# Changing a minibinder against a bacterial HU protein

The target was a bacterial HU family DNA-binding protein.

Target sequence: MNKAELADALAERTNLPRKDSRAAVEALFDPETGLIAQALQRGEKVSLTGFGTFEVRERKARTARNPRTGMTIEVPATRAAAFRPGKGLKDGIARR

Starting binder sequence: SDEPDLEKLSIPQLRALLARMAREVRRLLREAPGSRRARRIAMRKGQRMMMTIWVLARKNEEEEERQ

Backbone model:
Amino acid sequence: MNKAELADALAERTNLPRKDSRAAVEALFDPETGLIAQALQRGEKVSLTGFGTFEVRERKARTARNPRTGMTIEVPATRAAAFRPGKGLKDGIARR
Amino acid sequence: SDEPDLEKLSIPQLRALLARMAREVRRLLREAPGSRRARRIAMRKGQRMMMTIWVLARKNEEEEERQ
Repeated sequence: MNKAELADALAERTNLPRKDSRAAVEALFDPETGLIAQALQRGEKVSLTGFGTFEVRERKARTARNPRTGMTIEVPATRAAAFRPGKGLKDGIARR
Repeated sequence: SDEPDLEKLSIPQLRALLARMAREVRRLLREAPGSRRARRIAMRKGQRMMMTIWVLARKNEEEEERQ
């Protein structure tokens, strides 16, 4: 399911006009202008009670081995977007 | 907070609220991108939008099951 399909599904589930459903999905989830993307770029979290939390996780600088060559390389510290599921979501999935 | 309980709102009220919040979030992020205050307001509204969507979808499904 992509962003456009999500907006269509949202309109069906809520009986919103399709224009309003697209506006809501864009406002929240657009990767360039959306609220979640912009919050994560600032290192802020977005929490949805019962569903989960969007956050940035930092990975420490480390050394690793190239499995093909065996050479040691330095891996710098990085930041990655992550989603931490809430209990309600996890429980619902486990019941299926 | 000072905001109304979403569970007490009717389906039409939830739709209107969601449409208004979507417009306000987009406006705040577009017109005041450097403002910390505008970003905090947009964040609160965005979180409330997500909760409003969840409540609205659930209430709409319950209404369809009664019909």

Every structure and every shift in binding described here was predicted by a computational model, and none was observed in an experiment.

## Trial 1: Trp54 to Met

The first trial changed Trp54, on the binder's second helix, to Met. The tryptophan had no lasting contact with the target. Predicted binding was essentially unchanged, so the starting design stayed. Methionine found no steady partner either, which suggested that the position mattered little in this setting.

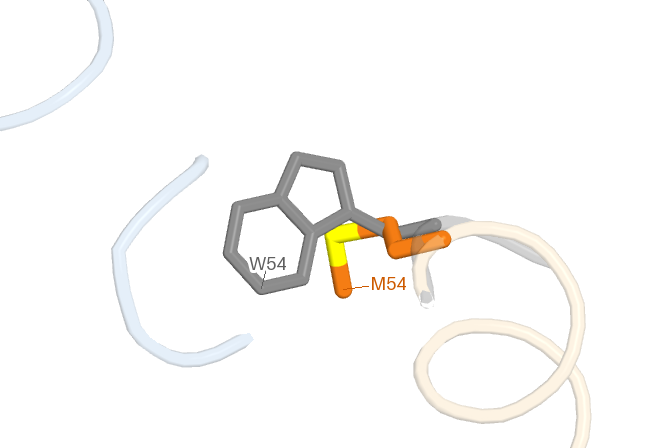
Trp54 to Met, with the old side chain gray and the new one orange; target residues, blue in close-ups, are too distant to appear here. The close-ups each come from a single predicted structure, whose polar contacts are dashed; the text follows the consensus of the predictions, so the two can differ.

## Trial 2: Gln47 to Met and Asn60 to Ala

Next, binder Gln47 became Met and Asn60 became Ala. Gln47 had grazed the target's Ser47 and Leu48, while Asn60 had rested against target Thr14 and Asn15, hydrogen-bonding to Asn15 and the backbone of Arg13. The predicted effect was negative, and the binder could not be placed reliably. Losing the asparagine's hydrogen bonds was a plausible cause, though either change could have contributed.

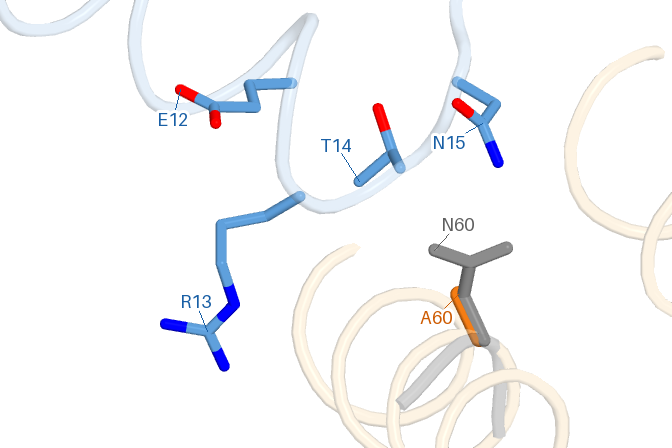
Asn60 to Ala, overlaid on the earlier pose, with target Glu12, Arg13, Thr14 and Asn15.

## Trial 3: Ala19 to Tyr

On the binder's first helix, Ala19, which just reached target Asp20, was changed to Tyr. Predicted affinity fell. The model gave no dependable arrangement of the complex, so one could only suspect that the ring was too bulky for this spot.

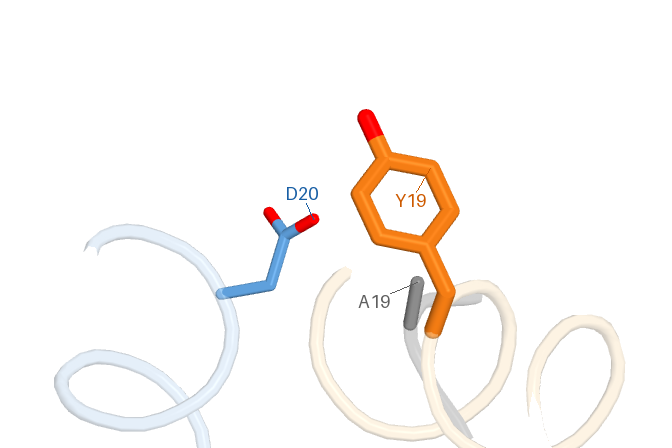
Ala19 to Tyr beside target Asp20.

## Trial 4: Leu56 to Tyr

Tyrosine also replaced binder Leu56, which lay against target Thr14. The modelled interaction got weaker, and the binder's placement became uncertain. A long, rigid ring with a polar tip may have fitted the end of the target's helix less well than leucine.

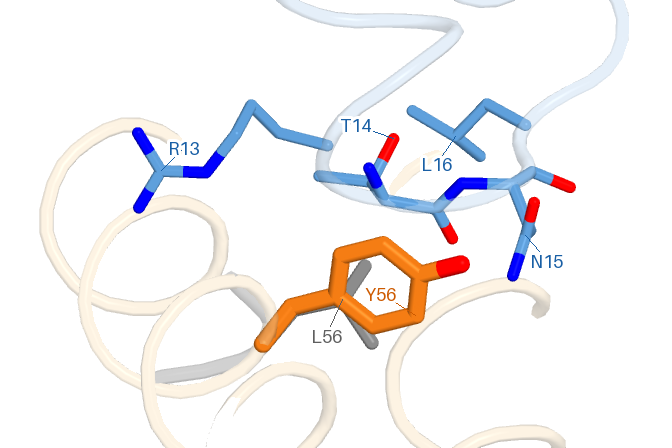
Leu56 to Tyr, overlaid on the earlier pose, with target Arg13, Thr14, Asn15 and Leu16.

## Trial 5: Leu29 to Asn and Gly46 to Phe

Here binder Leu29, which leaned on target Leu35, became Asn, and Gly46, which skimmed target Leu28 and Leu35, became Phe. The pair was predicted to be damaging, and no trustworthy complex emerged. There were two possible explanations: asparagine put a polar group against a hydrophobic patch, and phenylalanine demanded room where there had been no side chain.

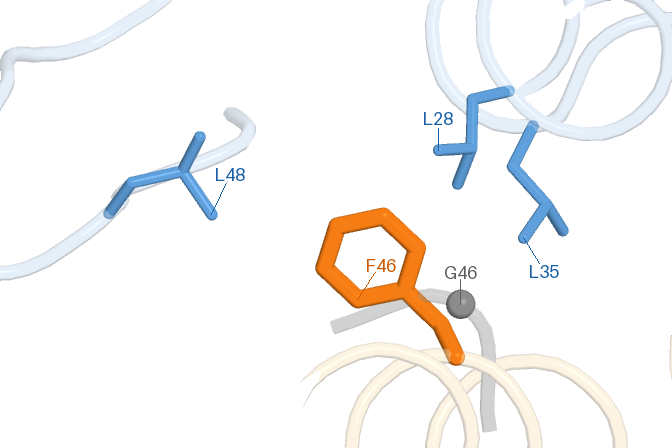
Gly46 to Phe among target Leu28, Leu35 and Leu48.

## Trial 6: Ala32 to Asn and Met50 to Trp

Binder Ala32, a loop residue with no regular target contact, became Asn, while Met50, which sat against target Leu28 and Leu48, became Trp. Predicted binding was greatly improved, and this became the best design so far.

Trp50 lay against target Leu48 and Phe51 and hydrogen-bonded to the backbone of Thr49. Elsewhere, binder Ala19 settled against target Asp20, binder Leu29 reached Gln38, and binder Arg26 formed a salt bridge with Glu26. Tryptophan offers both a broad hydrophobic face and a hydrogen-bond donor, which seemed to suit this mix of nonpolar side chains and available backbone. Asn32 still had no steady partner, but the trial did not separate the two changes.

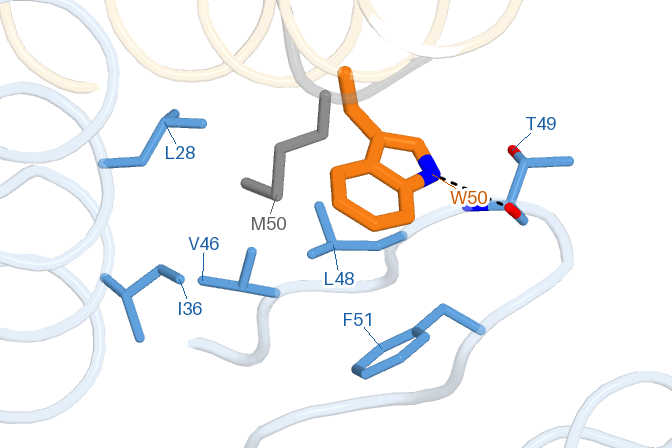
Met50 to Trp, with target residues including Leu28, Leu48, Thr49 and Phe51.

## Trial 7: Gln47 to His

In that new design, binder Gln47 hydrogen-bonded to the backbone of target Ser47, and it was changed to His. Predicted binding was reduced. Histidine bonded to target Thr49 instead, and binder Met43 gained contact with target Ala39. Apparently these did not make up for the bond that the more flexible glutamine had made to the target's strand.

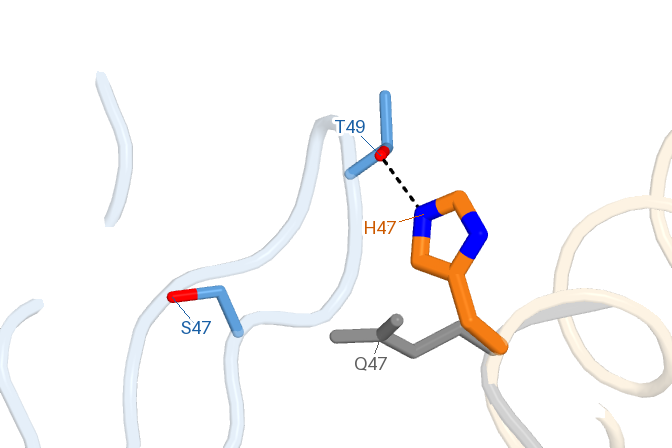
Gln47 to His near target Ser47 and Thr49.

## Trial 8: Ile53 to Arg and Ala57 to Ser

Binder Ile53, in contact with target Leu10, became Arg, and Ala57, at the fringe of target Arg13 and Thr14, became Ser. Predicted affinity fell sharply, leaving no reliable picture of the complex. Pushing a charge against a leucine, close to the positive Arg13, was a likely cost, although the serine could not be excluded.

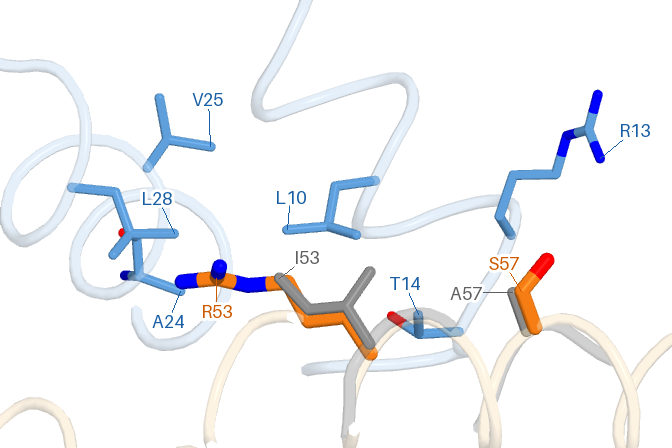
Ile53 to Arg and Ala57 to Ser, overlaid on the earlier pose, with target residues including Leu10, Arg13 and Thr14.

## Trial 9: Trp54 to Met

Binder Trp54, still without a stable target contact, was again changed to Met, now alongside Asn32 and Trp50. The modelled interaction got stronger, and the change was carried forward.

Met54 only brushed target Thr49, and binder Arg39 lost its close fit against target Glu44, so the contacts did not explain the gain. Perhaps a slimmer residue was easier to accommodate one helical turn from Trp50. The same change had been neutral in the first trial, so its value seemed to depend on the surrounding sequence.

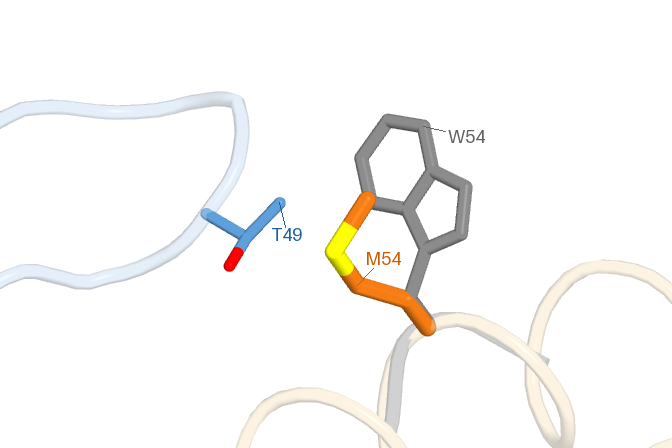
Trp54 to Met beside target Thr49.

## Trial 10: Gly46 to Val and Asn60 to Asp

Valine replaced binder Gly46, next to target Leu28 and Leu35, and aspartate replaced Asn60, the hydrogen-bond partner of target Asn15 and the Arg13 backbone. The predicted effect was strongly negative, and the model found no convincing placement. Branched valine may have crowded the leucines, while the aspartate side chain could not have donated a hydrogen bond to a backbone carbonyl.

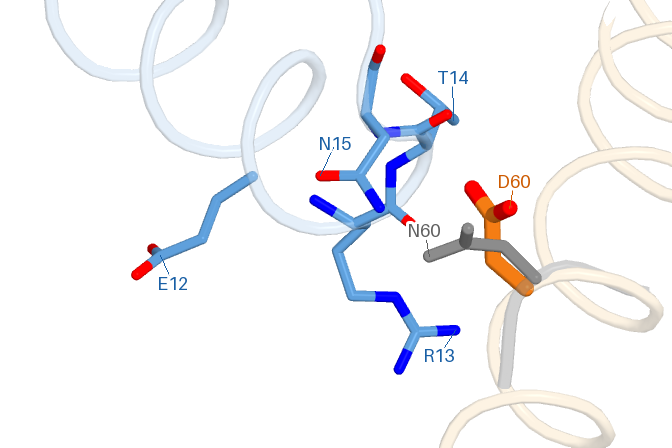
Asn60 to Asp, overlaid on the earlier pose, with target Glu12, Arg13, Thr14 and Asn15.

## Trial 11: Met43 to Glu and Trp50 to Ile

Binder Met43, which touched target Val46, became Glu. Trp50, which engaged target Leu48, Phe51 and the Thr49 backbone, became Ile. Together they were predicted to be very damaging, and the binding geometry was unresolved. Either could have hurt, since glutamate brought charge to a nonpolar surface and isoleucine lacked both the ring and its donor.

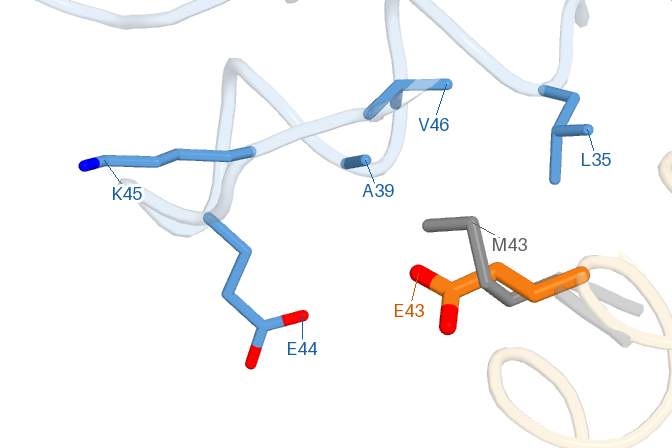
Met43 to Glu, with target Leu35, Ala39, Glu44, Lys45 and Val46.

## Trial 12: Gly46 to Met

Binder Gly46, lightly touching target Leu28 and Leu35, was then changed on its own, to Met. The modelled interaction got much weaker, with no well-defined complex. Since even a flexible side chain fared badly, the helix probably approached the target too closely to leave room. That reading also fitted the trials containing Phe and Val here.

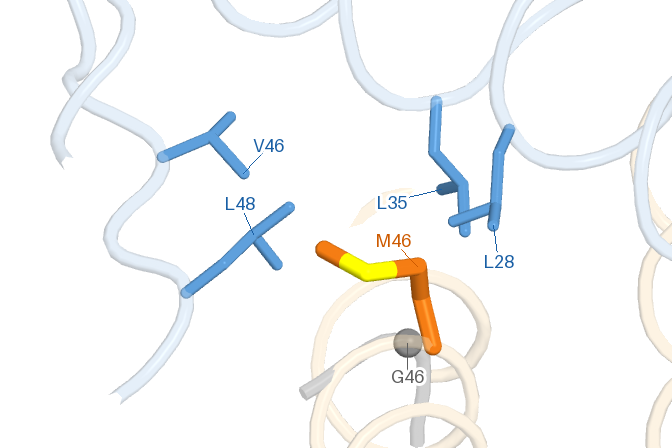
Gly46 to Met among target Leu28, Leu35, Val46 and Leu48.

## Trial 13: Leu18 to Gln and Ala57 to Ile

Binder Leu18, which spanned target Leu16 and Ala24, became Gln, and Ala57, in marginal contact with target Arg13 and Thr14, became Ile. Predicted binding was greatly reduced.

Gln18 kept Leu16 but lost Ala24. Ile57 made fuller contact with Arg13 and Thr14, yet binder Asn60 no longer nestled against target Asn15. A polar group in a hydrophobic spot, extra bulk disturbing a neighbour, or both could have been responsible.

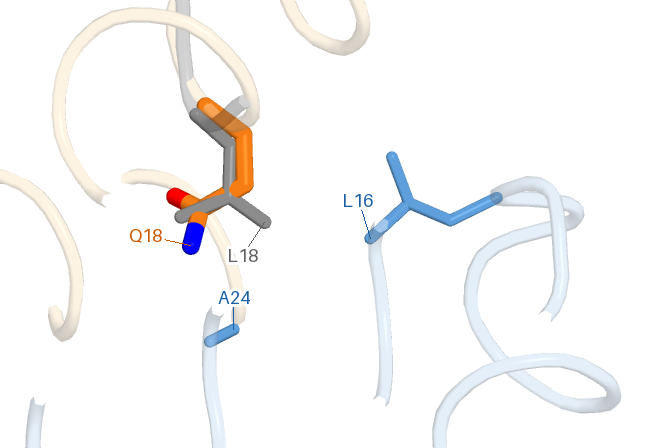
Leu18 to Gln with target Leu16 and Ala24.

## Trial 14: Trp50 to Tyr

Tyrosine took the place of binder Trp50, which lay against target Leu48 and Phe51 and bonded to the Thr49 backbone. Predicted affinity fell. Tyr50 preserved all those interactions, but neighbouring binder Met51 lost contact with Thr49. The size and shape of the ring therefore seemed to matter even when its partners stayed the same.

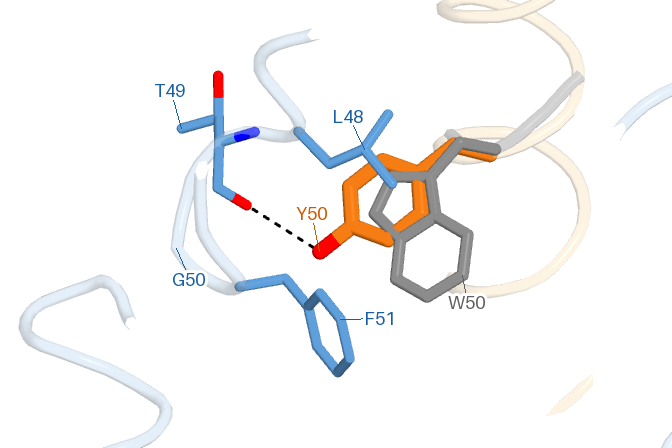
Trp50 to Tyr with target Leu48, Thr49, Gly50 and Phe51.

## Trial 15: Ala22 to Glu and Glu64 to Ala

Binder Ala22, tucked against target Ala23 and Ala24, became Glu, while Glu64, which grazed target Asn15, became Ala. The predicted effect was negative and large.

Glu22 kept only Ala23, and Ala64 had no steady partner. Binder Val25 and Leu56 gained contacts with target Leu35 and Leu16, respectively. However, binder Arg15 lost its bond to the Thr14 backbone and its fit against Asn15, and binder Ala19 left Asp20. The larger, charged glutamate may have shifted the first helix, though its effect was not isolated.

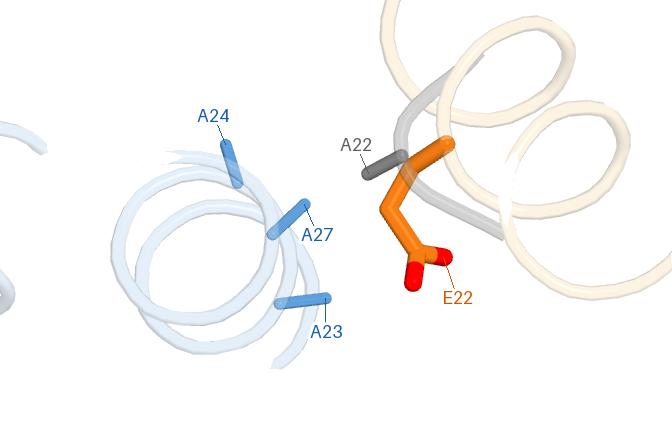
Ala22 to Glu facing target Ala23, Ala24 and Ala27.

## Trial 16: Ile11 to Leu

Ile11, on the binder's first helix and without a persistent target contact, was changed to Leu. Predicted affinity rose, making this the best design so far. Leu11 had no lasting contact either, although binder Leu56 now reached target Leu16. The contacts offered no direct explanation, but leucine's greater preference for helices might have helped the binder settle.

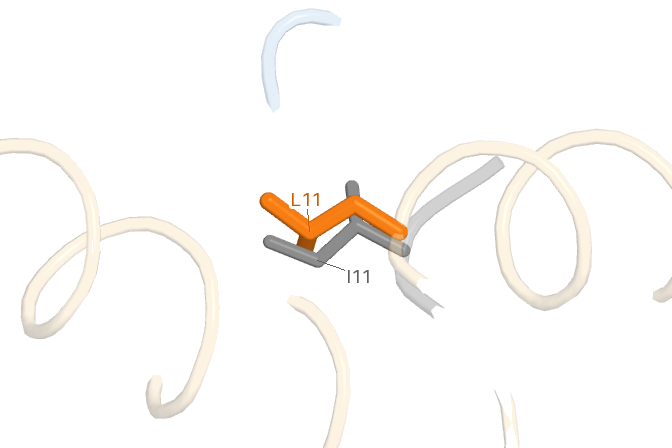
Ile11 to Leu, with no target residue near enough to be drawn.

## Trial 17: Trp50 to Leu

Binder Trp50, still engaging target Leu48, Phe51 and the Thr49 backbone, was changed to Leu. The modelled interaction got far weaker.

Leu50 touched target Leu28 and Leu48, as the original methionine had, and missed both Phe51 and the backbone bond. Binder Met51 also lost Thr49, and binder Asn60 and Glu64 lost their hydrogen bonds to target Asn15. Hydrophobicity alone thus appeared insufficient: tyrosine, with a ring and a donor, had cost less.

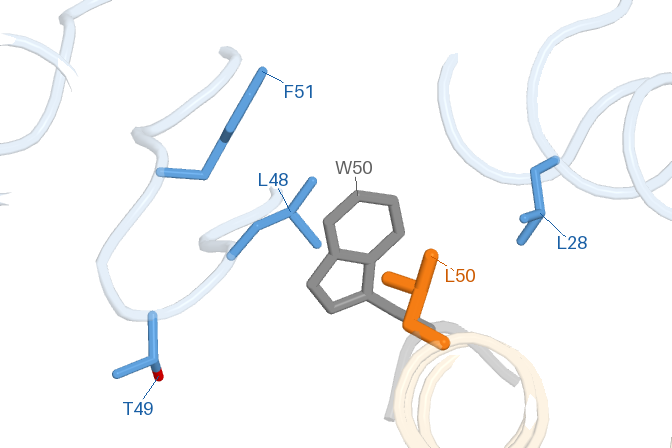
Trp50 to Leu with target Leu28, Leu48, Thr49 and Phe51.

## Trial 18: Arg15 to Gln and Asn60 to Ala

Binder Arg15 became Gln and Asn60 became Ala. The arginine had lain along target Asn15 and Leu16 and bonded to the backbone of Thr14 and Asn15. Asn60 had touched target Thr14 and bonded to Asn15 and the Arg13 backbone. Predicted binding was reduced.

Gln15 retained the backbone bonds and the Leu16 contact, whereas Ala60 kept only Thr14. Binder Leu56 lost target Leu16, and binder Glu64 lost its bond to Asn15. The thinner network around this target loop probably accounted for the pair's cost.

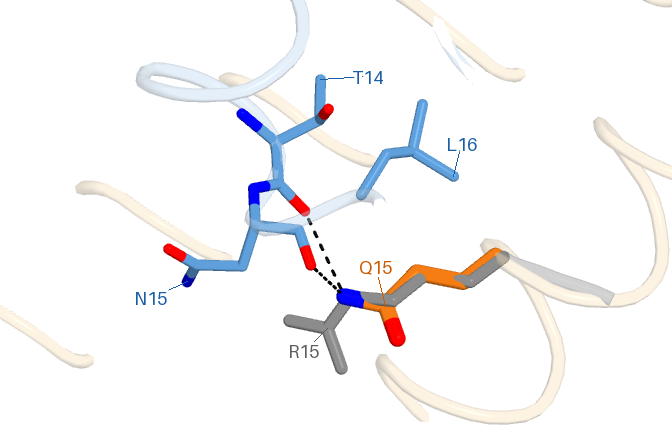
Arg15 to Gln beside target Thr14, Asn15 and Leu16.

## Trial 19: Arg15 to Glu and Asn60 to Ala

Binder Arg15 was then changed to Glu, again with Asn60 to Ala, replacing the same residues that held the target from Arg13 to Leu16. This was predicted to be severely damaging, and the binder's position could not be established.

Only Glu in place of Gln distinguished this variant from the previous one, which pointed to the negative charge. A carboxylate cannot donate hydrogen bonds and was probably unwelcome near the backbone carbonyls at the end of the target's helix.

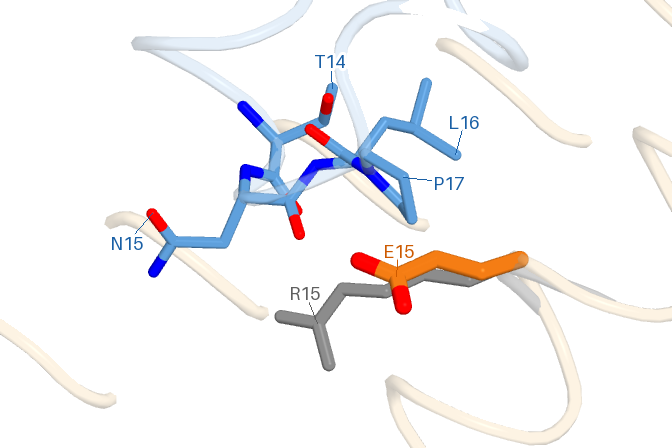
Arg15 to Glu, overlaid on the earlier pose, with target Thr14, Asn15, Leu16 and Pro17.

## The final design and what the predictions favored

The best design overall came from trial 16 and carried Ile11 to Leu, Ala32 to Asn, Met50 to Trp and Trp54 to Met. Its predicted binding was greatly improved over the start, and its interface was modelled with confidence.

Final binder sequence: SDEPDLEKLSLPQLRALLARMAREVRRLLRENPGSRRARRIAMRKGQRMWMTIMVLARKNEEEEERQ

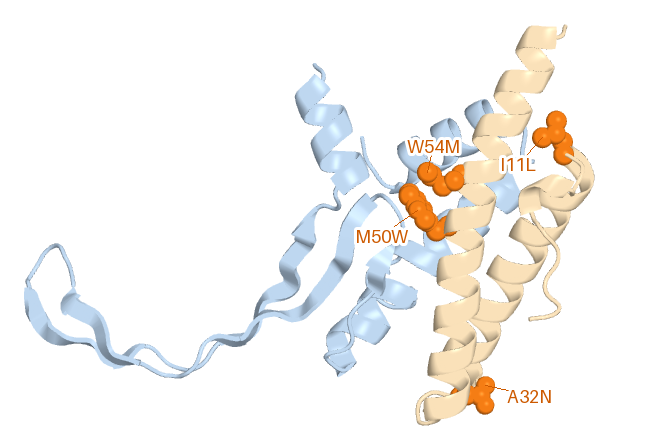
The final complex, with the target pale blue, the binder pale orange and the side chains that differ from the start as orange spheres.

So what did this target want from a binder? Most clearly, the predictions favored tryptophan at binder position 50, reaching target Leu48 and Phe51 while bonding to the Thr49 backbone. Binder Leu18, Val25, Leu29, Met43, Met49 and Leu56 supplied a nonpolar face for target Leu16, Ala24, Ala27, Leu28, Leu35 and Val46. Where the helices came close to the target, small residues were preferred: Gly46, Ala19 and probably Ala22.

Around that face, the predictions favored hydrogen-bond donors for the target's backbone, with binder Arg15 and Asn60 at target Arg13 to Asn15, and binder Gln47 at target Ser47. Binder Arg26 and Arg39 formed modelled salt bridges with target Glu26 and Glu44, though neither was varied. Binder Leu11 and Met54 helped in this background despite little direct contact.

The predictions argued against added bulk at binder positions 19 and 46, histidine at 47, tyrosine at 56, smaller residues at 50 and negative charge at 15. Less certainly, because the changes came in pairs, they also argued against giving up Asn60 and against polar or charged side chains at binder positions 18, 22, 29, 43 and 53.